Mutational analysis of a nanobody designed against a YbjN domain protein

The target was a YbjN domain-containing protein from Chloroflexota, and the sequence used may represent a single domain of it. The binding site lay across helices and loops from both ends of the chain, and combined hydrophobic side chains with polar and acidic ones.

Target sequence: MIQTYFNQLEAAFAQFTAVSFVLESAIHLEPRPGNQGYVYGTVVFTDQSRFFFREYLDVAAGKIEKLMYTYHYQDAANQLLFRYDNAQHKPALLFLEHKHIGDTDIIQADAPVLSEVLLEIAQMREWV

Starting nanobody (VHH) sequence: EVQLVESGGGLVQAGGSLRLSCVASGINVGKGLLAWYRQPPGNERDWVATIYRRITLYADSVKGRFTVSRDNAKNTLYLQMNSLEPEDTATYYCWDERNYIWGQGTLVTVSS

Folding the sequences together gives this model.
């Protein structure tokens, strides 16, 4: 069920953002027709870096599928530090799911879970 | 299909030790974001410890007494519990964050 996923995601977001290095956080969960869903959120960190994410979701064969997603982390100057997404590129990549590292590097990377990305940010910034 | 099976619970005297195991199938424990939770009788589940890559995190109530670890060859997550107190009495659950899967739980009873 999409609502079960929403509840789980909201709980994870609360747990992983209730920390001293987060200044602001917001999450928005929107059910859609056909047992689909849209989730987006933001986090502002104490060093003024920012995290945005979105997930467009479908339930197929009793499982959640992320049809489209973005997990985007940038510094206080709006420079990209990393982004996971499955957007199409020109020219096309050899892999759909990928991670941008800074402005120039793109590597294959499976779709992450929100809590994994939040922990990656915390580790990168040495907050944990 | 993802499954988590806990074991190692039992009755122990205060000050004693136990090691809990969580054998996983359908996931790679070495790459997973995994956690231990516990549910004291009549209460909600409380977070105990988390392991992900090189990160380990602990609830304040268990820090210094409990150690989370894993054995990738056995695809097993462990919780080493030392200096047990009656307040540690609970059913302990293994949790897979990526798949939102709980194990069945293993009961730990600490008597005074």
């Amino acid at each position: 069920m999409i609502q079960t996923y929403f509840n789980q995601l909201e709980a994870a977001f609360a747990q992983f953002t209730a920390v001293s290095f987060v200044l602001e956080s917001a999450i928005h969960l929107e059910p859609r027709p056909g047992n689909q869903g849209y989730v987006y959120g933001t986090v502002v960190f104490t060093d003024q870096s920012r995290f945005f994410f979105r997930e467009y979701l479908d339930v197929a064969a009793g499982k959640i599928e992320k049809l489209m997603y973005t997990y985007h982390y940038q510094d206080a100057a709006n420079q990209l530090l990393f982004r996971y997404d499955n957007a199409q590129h020109k020219p096309a990549l050899l892999f759909l799911e990928h991670k941008h590292i800074g402005d120039t590097d793109i590597i294959q990377a499976d779709a992450p879970v929100l809590s994994e990305v939040l922990l990656e940010i915390a580790q990168m910034r040495e907050w944990v | 299909e993802v499954q988590l099976v806990e074991s190692g619970g039992g009755l122990v005297q205060a000050g004693g030790s136990l090691r809990l195991s969580c054998v996983a199938s359908g996931i790679n424990v070495g790459k997973g974001l995994l956690a231990w939770y516990r549910q004291p009788p009549g209460n909600e589940r409380d977070w105990v410890a988390t392991i992900y890559r090189r990160i380990t995190l602990y609830a304040d109530s268990v820090k210094g007494r409990f150690t989370v670890s894993r054995d990738n060859a056995k695809n097993t997550l462990y919780l080493q519990m030392n200096s047990l107190e009656p307040e540690d009495t609970a059913t302990y659950y293994c949790w897979d964050e990526r798949n939102y899967i709980w194990g069945q739980g293993t009961l730990v009873t600490v008597s005074s």

Residues were numbered sequentially along each chain, without an antibody numbering scheme. All structures and binding effects described here were predicted by computation, and none was measured experimentally.

In the starting model, the binder's L33 (CDR1) and Y52 and I55 (CDR2) gathered around target L119. In CDR3, E97 formed a hydrogen bond with target S115, R98 made a salt bridge with target E116, and Y100 rested against target Y5 and Q8. At each step, a script mutated the best design so far, termed the current lead, and the variant was compared with it.

Step 1. R54→S, in CDR2, was superior by the score and became the current lead. The arginine had only grazed target Q123, whereas the serine formed a hydrogen bond with it. A short hydroxyl side chain was probably easier to position against this amide than a long, flexible, charged one.

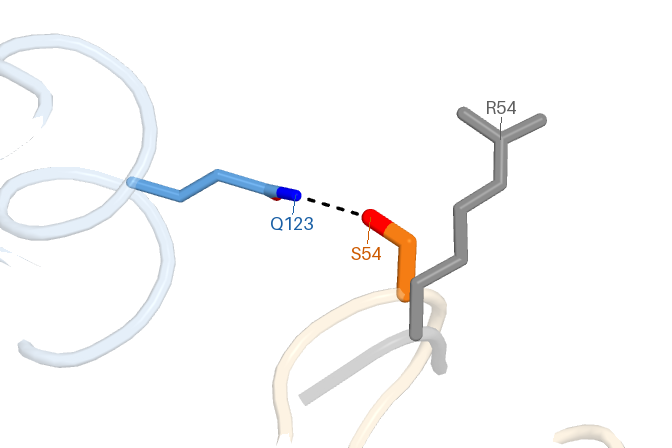
R54→S beside target Q123, with the old side chain in gray, the new one in orange and the target residue in blue. In every panel, a dashed line is a polar contact in that particular model; the discussion ignores those that don't recur across predictions.

Step 2. With L33→A, in CDR1, the modelled interface deteriorated, and the mutation was set aside. Leucine had lain against target S115, E116 and L119, while alanine reached only E116, to which its backbone also hydrogen-bonded. New contacts elsewhere, including a salt bridge from binder K31 to target D110, apparently did not repay the lost packing.

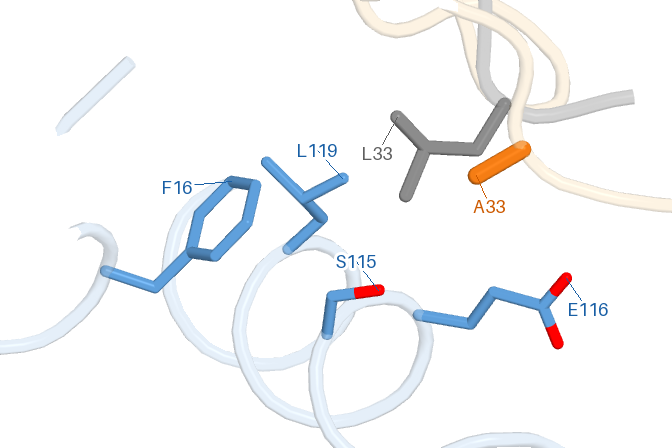
L33→A with target F16, S115, E116 and L119.

Step 3. V29→L, also in CDR1, left the score essentially unchanged and was not retained. Neither side chain made a persistent contact with the target, so the extra carbon presumably had little to act on. Binder L33 and R98 gained contacts with target E116, without evident benefit.

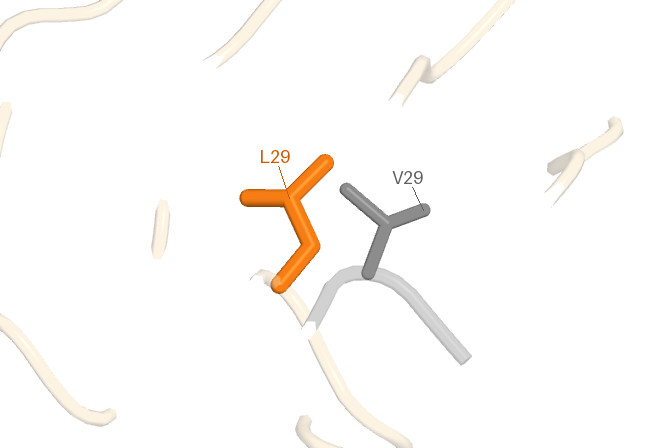
V29→L, with the old binder laid onto the new pose and no target residue near enough to be drawn.

Step 4. The CDR2 mutation Y52→D was far inferior by the score and was rejected. The tyrosine had covered target E116 and L119, but the aspartate variant could not be placed reliably on the target. Removing a broad ring from beside a leucine, while bringing a negative charge towards a glutamate, offered a plausible explanation.

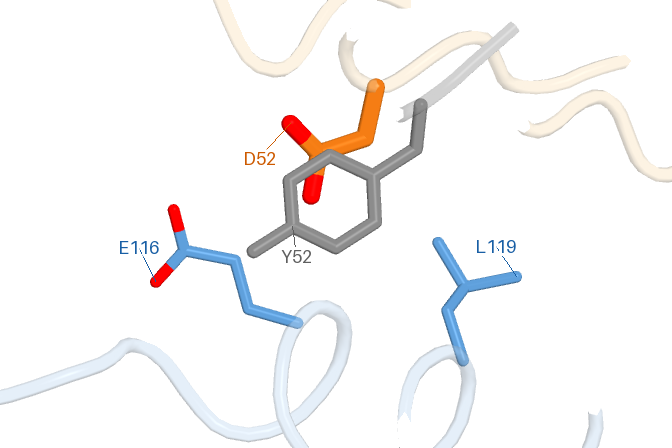
Y52→D with target E116 and L119.

Step 5. S54→D + L57→M, both in CDR2, proved inferior to the current lead, which stood. Aspartate preserved the hydrogen bond to target Q123, whereas methionine gave up the leucine's packing against target V128 and merely brushed L119. Either the lost hydrophobic contact or the added charge could have been responsible.

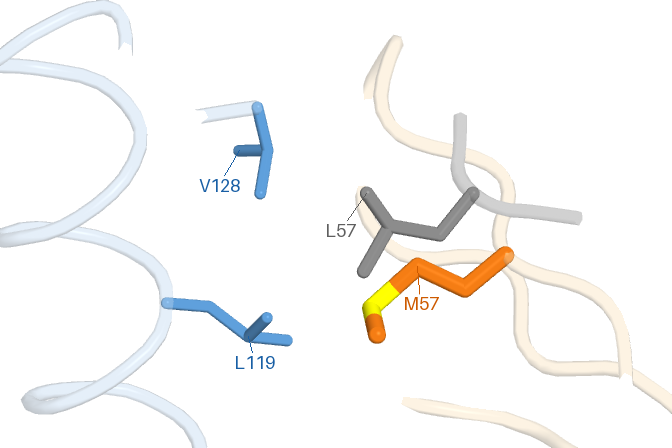
L57→M with target L119 and V128.

Step 6. After L33→F + Y52→R, the modelled interface deteriorated sharply, and neither mutation was kept. Both original residues had pressed against target E116 and L119, and no dependable binding arrangement emerged for their replacements. Phenylalanine may have crowded the helix, or arginine may have substituted poorly for the ring, but the effects were not separable.

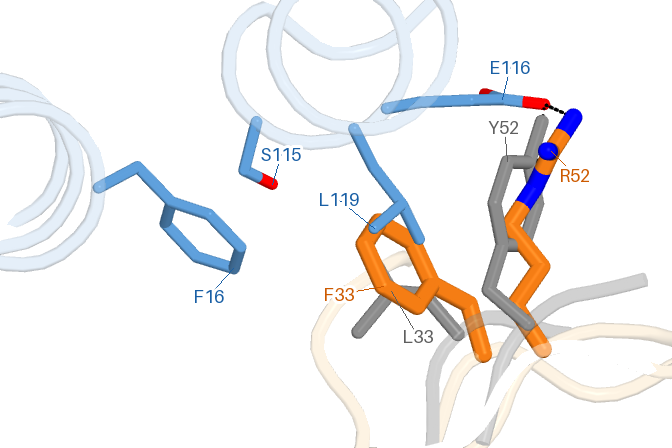
L33→F + Y52→R with target F16, S115, E116 and L119.

Step 7. The CDR3 pair E97→H + R98→L was greatly inferior by the score and was discarded. In the current lead, E97 hydrogen-bonded to target S115 and touched F16, while R98 paired with target E116 and lay along V113. The variant had no well-defined position on the target, which suggested that at least one of these charged residues helped to anchor the loop.

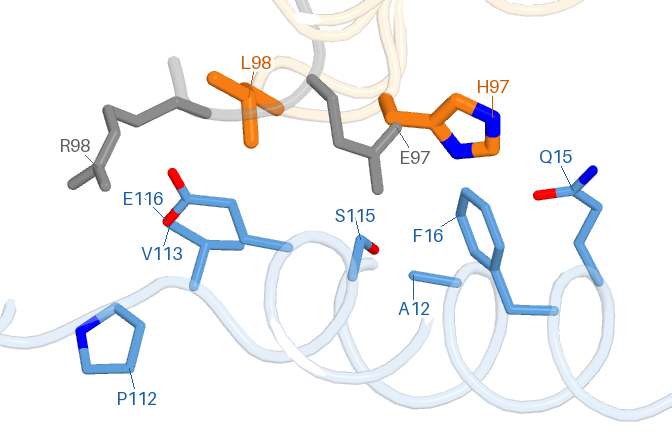
E97→H + R98→L among target residues including F16, V113, S115 and E116.

Step 8. The modelled interface deteriorated with S54→R + Y100→F, so the current lead was retained. In CDR3, phenylalanine kept the tyrosine's contact with target Q8 and also met Y5, but the restored arginine lost the hydrogen bond to target Q123. Undoing step 1 could have explained the decline by itself, leaving the effect of phenylalanine uncertain.

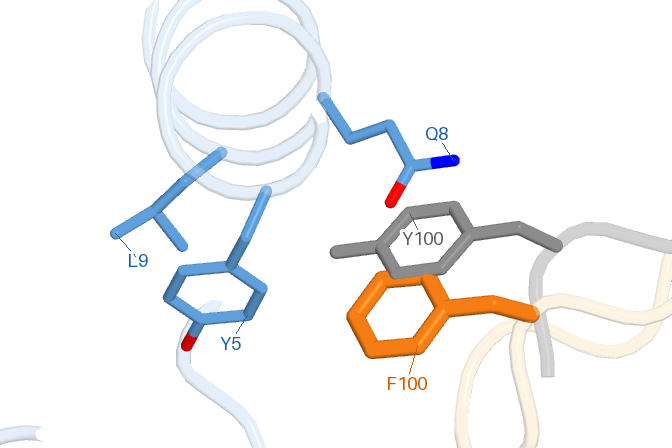
Y100→F with target Y5, Q8 and L9.

Step 9. Y52→K gave a far inferior score and was dropped. Lysine might in principle have paired with target E116, yet the model produced no credible complex once the tyrosine's packing on E116 and L119 was removed. Since both charges had now fared badly here, a flat ring appeared to matter more than charge complementarity.

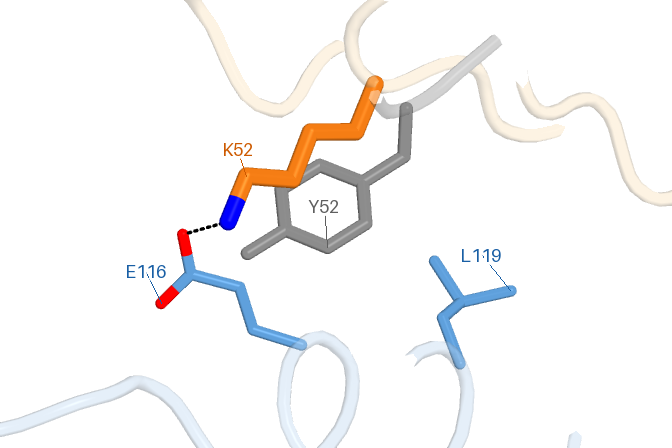
Y52→K with target E116 and L119.

Step 10. L33→M caused a large deterioration of the modelled interface and was not adopted. Leucine had fitted against target S115, E116 and L119, whereas the placement of the methionine variant was uncertain. The position may have been sensitive to side-chain length and shape, but the contacts did not explain so large a response to a conservative exchange.

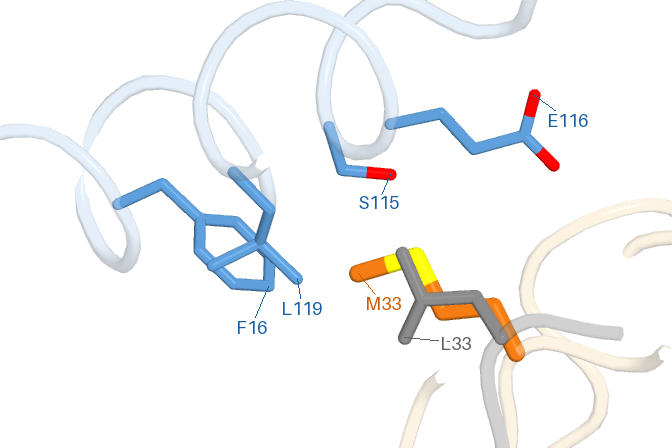
L33→M with target F16, S115, E116 and L119.

Step 11. With L33→A + Y52→H, the modelled interface improved greatly, and both mutations entered the current lead. Alanine only skimmed target S115 and E116, while histidine maintained the ring's packing against E116 and L119. The binder also shifted, bringing its framework W47 onto target Q15, its T50 onto target L119 and its L57 onto target V19. The two smaller side chains plausibly allowed it to settle across a wider surface. Because L33→A alone had been inferior in step 2, histidine made the difference when alanine was present, although it was never tested alongside L33.

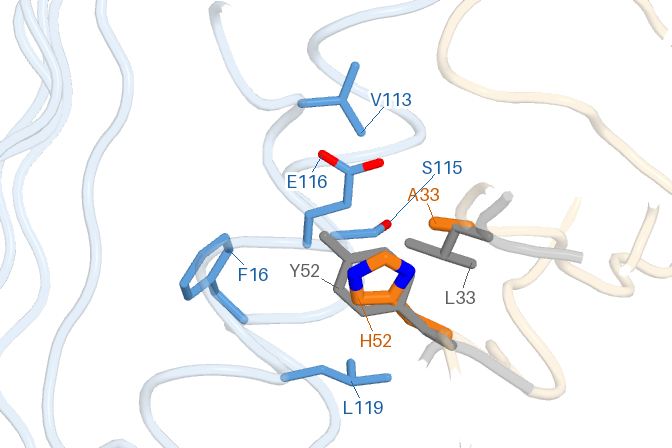
L33→A + Y52→H with target F16, V113, S115, E116 and L119.

Step 12. H52→Y + E97→L was far inferior by the score, and the current lead stayed in place. In the shifted complex, E97 sat against target A12 and V113 and hydrogen-bonded to the backbone of L114 and S115 as well as the S115 side chain. A leucine side chain could form no such bonds, and the variant found no reliable docking position. The return of tyrosine also recreated the pairing of step 2, so both mutations may have contributed.

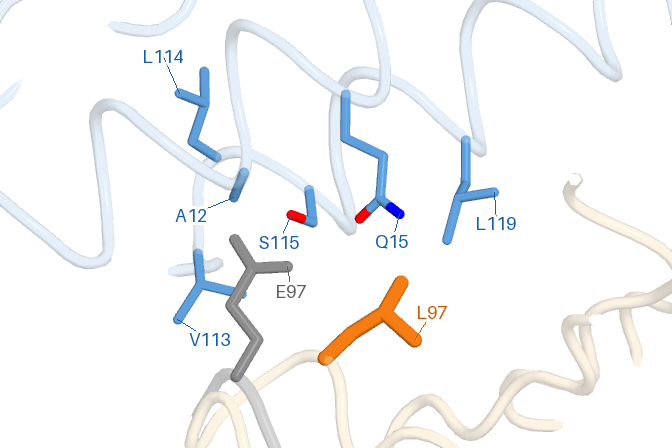
E97→L among target residues including A12, V113, L114 and S115.

Step 13. Following Y100→K, in CDR3, the modelled interface deteriorated severely, and the variant was rejected. Tyrosine had hydrogen-bonded to target Y5 and leaned on Y5 and Q8, but no trustworthy complex was obtained with lysine. The new positive charge may have been unwelcome near target K66, although there was no dependable structure in which to check this.

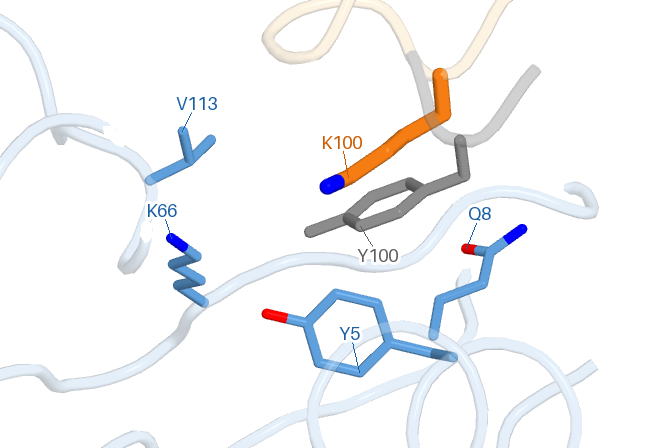
Y100→K with target Y5, Q8, K66 and V113.

Step 14. The charge reversal E97→R was much inferior by the score and was not carried forward. Glutamate had accepted hydrogen bonds from the backbone of target L114 and S115, at the start of a helix, where exposed amide groups generally favor a negative partner. Arginine, a longer, positive hydrogen-bond donor, was presumably unable to fill that role, and the binder's position became indeterminate.

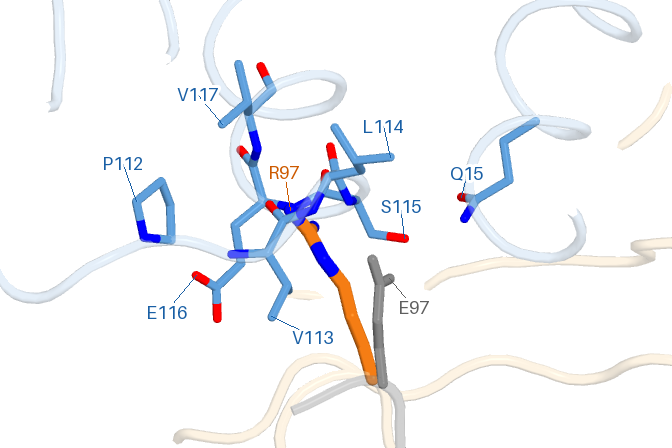
E97→R, with the variant laid onto the earlier design's pose, among target residues including V113, L114, S115 and E116.

Step 15. Y100→G was superior by the score and joined the current lead. Glycine surrendered the hydrogen bond and packing with target Y5 and scarcely reached Q8, so the contacts did not account for the gain. Reduced bulk or greater backbone freedom may have eased the fit of CDR3. The result also suggested that step 13 reflected the introduction of lysine more than the loss of tyrosine.

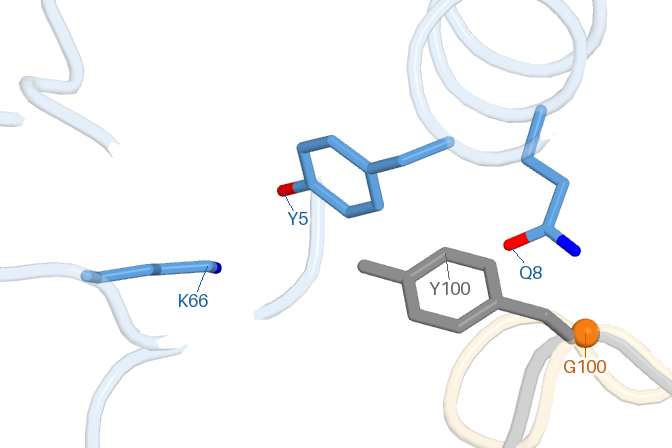
Y100→G with target Y5, Q8 and K66.

Step 16. On introducing E97→I, the modelled interface deteriorated steeply, and glutamate was kept. Isoleucine could conceivably have packed against target A12 and V113, but its side chain could not replace the hydrogen bonds to L114 and S115, and no convincing complex resulted. Together with the other replacements at this position, this pointed to the carboxylate as the important feature.

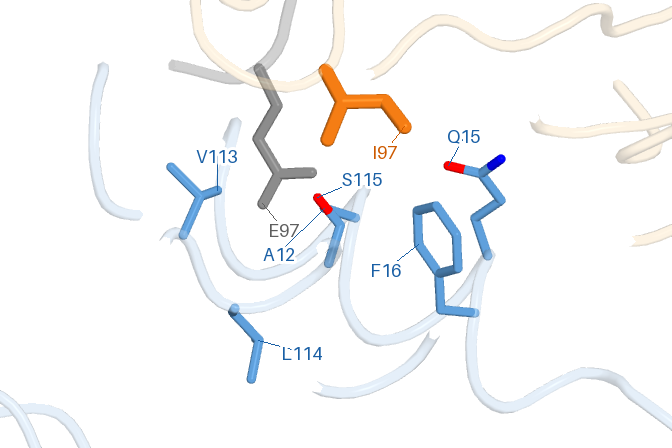
E97→I among target residues including A12, V113, L114 and S115.

Step 17. L57→I, in CDR2, scored about level with the current lead and did not replace it. Leucine had nestled among target V19, F21, L118 and L119, whereas isoleucine met L119 and V128. This hydrophobic patch seemed broad enough to accommodate either branching pattern.

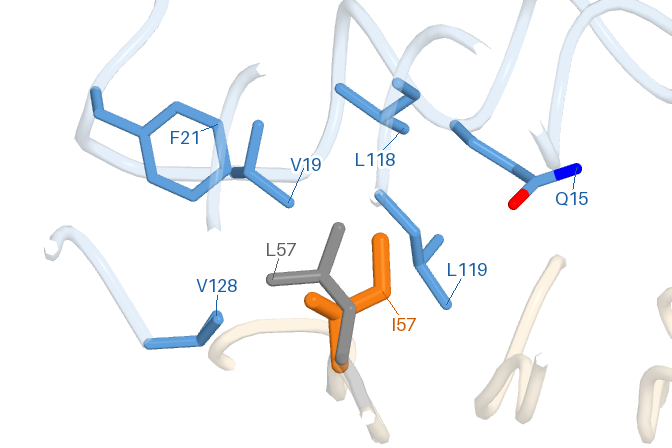
L57→I among target residues including V19, F21, L118, L119 and V128.

The best design overall was that of step 15, which carried L33→A + Y52→H + R54→S + Y100→G. It was far superior to the starting nanobody by the score, and its interface was predicted with confidence.

Final sequence: EVQLVESGGGLVQAGGSLRLSCVASGINVGKGALAWYRQPPGNERDWVATIHRSITLYADSVKGRFTVSRDNAKNTLYLQMNSLEPEDTATYYCWDERNGIWGQGTLVTVSS

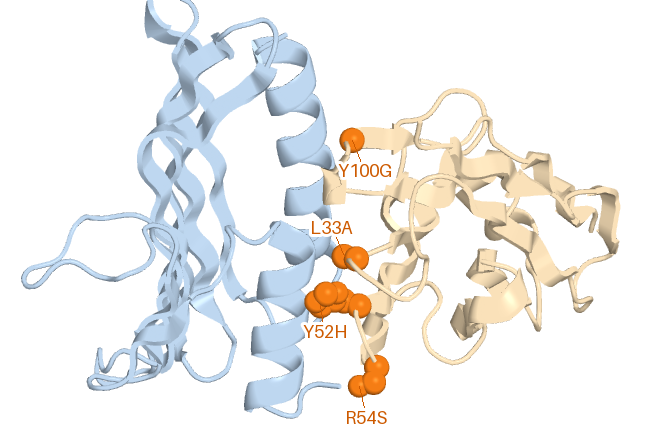
The whole final complex, with the target in pale blue, the binder in pale orange and the side chains that differ from the start as orange spheres.

Taken together, the predictions favored a binder with a polar anchor beside a broad hydrophobic contact. The best-supported anchor was glutamate at binder position 97, hydrogen-bonded to target L114 and S115. Its neighbour R98 bridged to target E116 and bonded to the backbone of A111, although it was never mutated alone. Binder I55 and L57 covered the hydrophobic surface around target L119, with leucine or isoleucine serving about equally at 57. The final model also drew on positions that were never varied: binder Y37, W95 and W102 met target A11, W47 and T50 hydrogen-bonded to target Q15, and D60 bonded to the backbone of target A18 and S20.

Against target E116 and L119, the predictions favored a ring at binder position 52, best of all histidine combined with alanine at 33. They also preferred a small serine at 54, facing target Q123, and glycine at 100. They disfavored aspartate or lysine at 52, methionine or alanine at 33 while Y52 remained, lysine at 100, and every variant tested that gave up the glutamate at 97.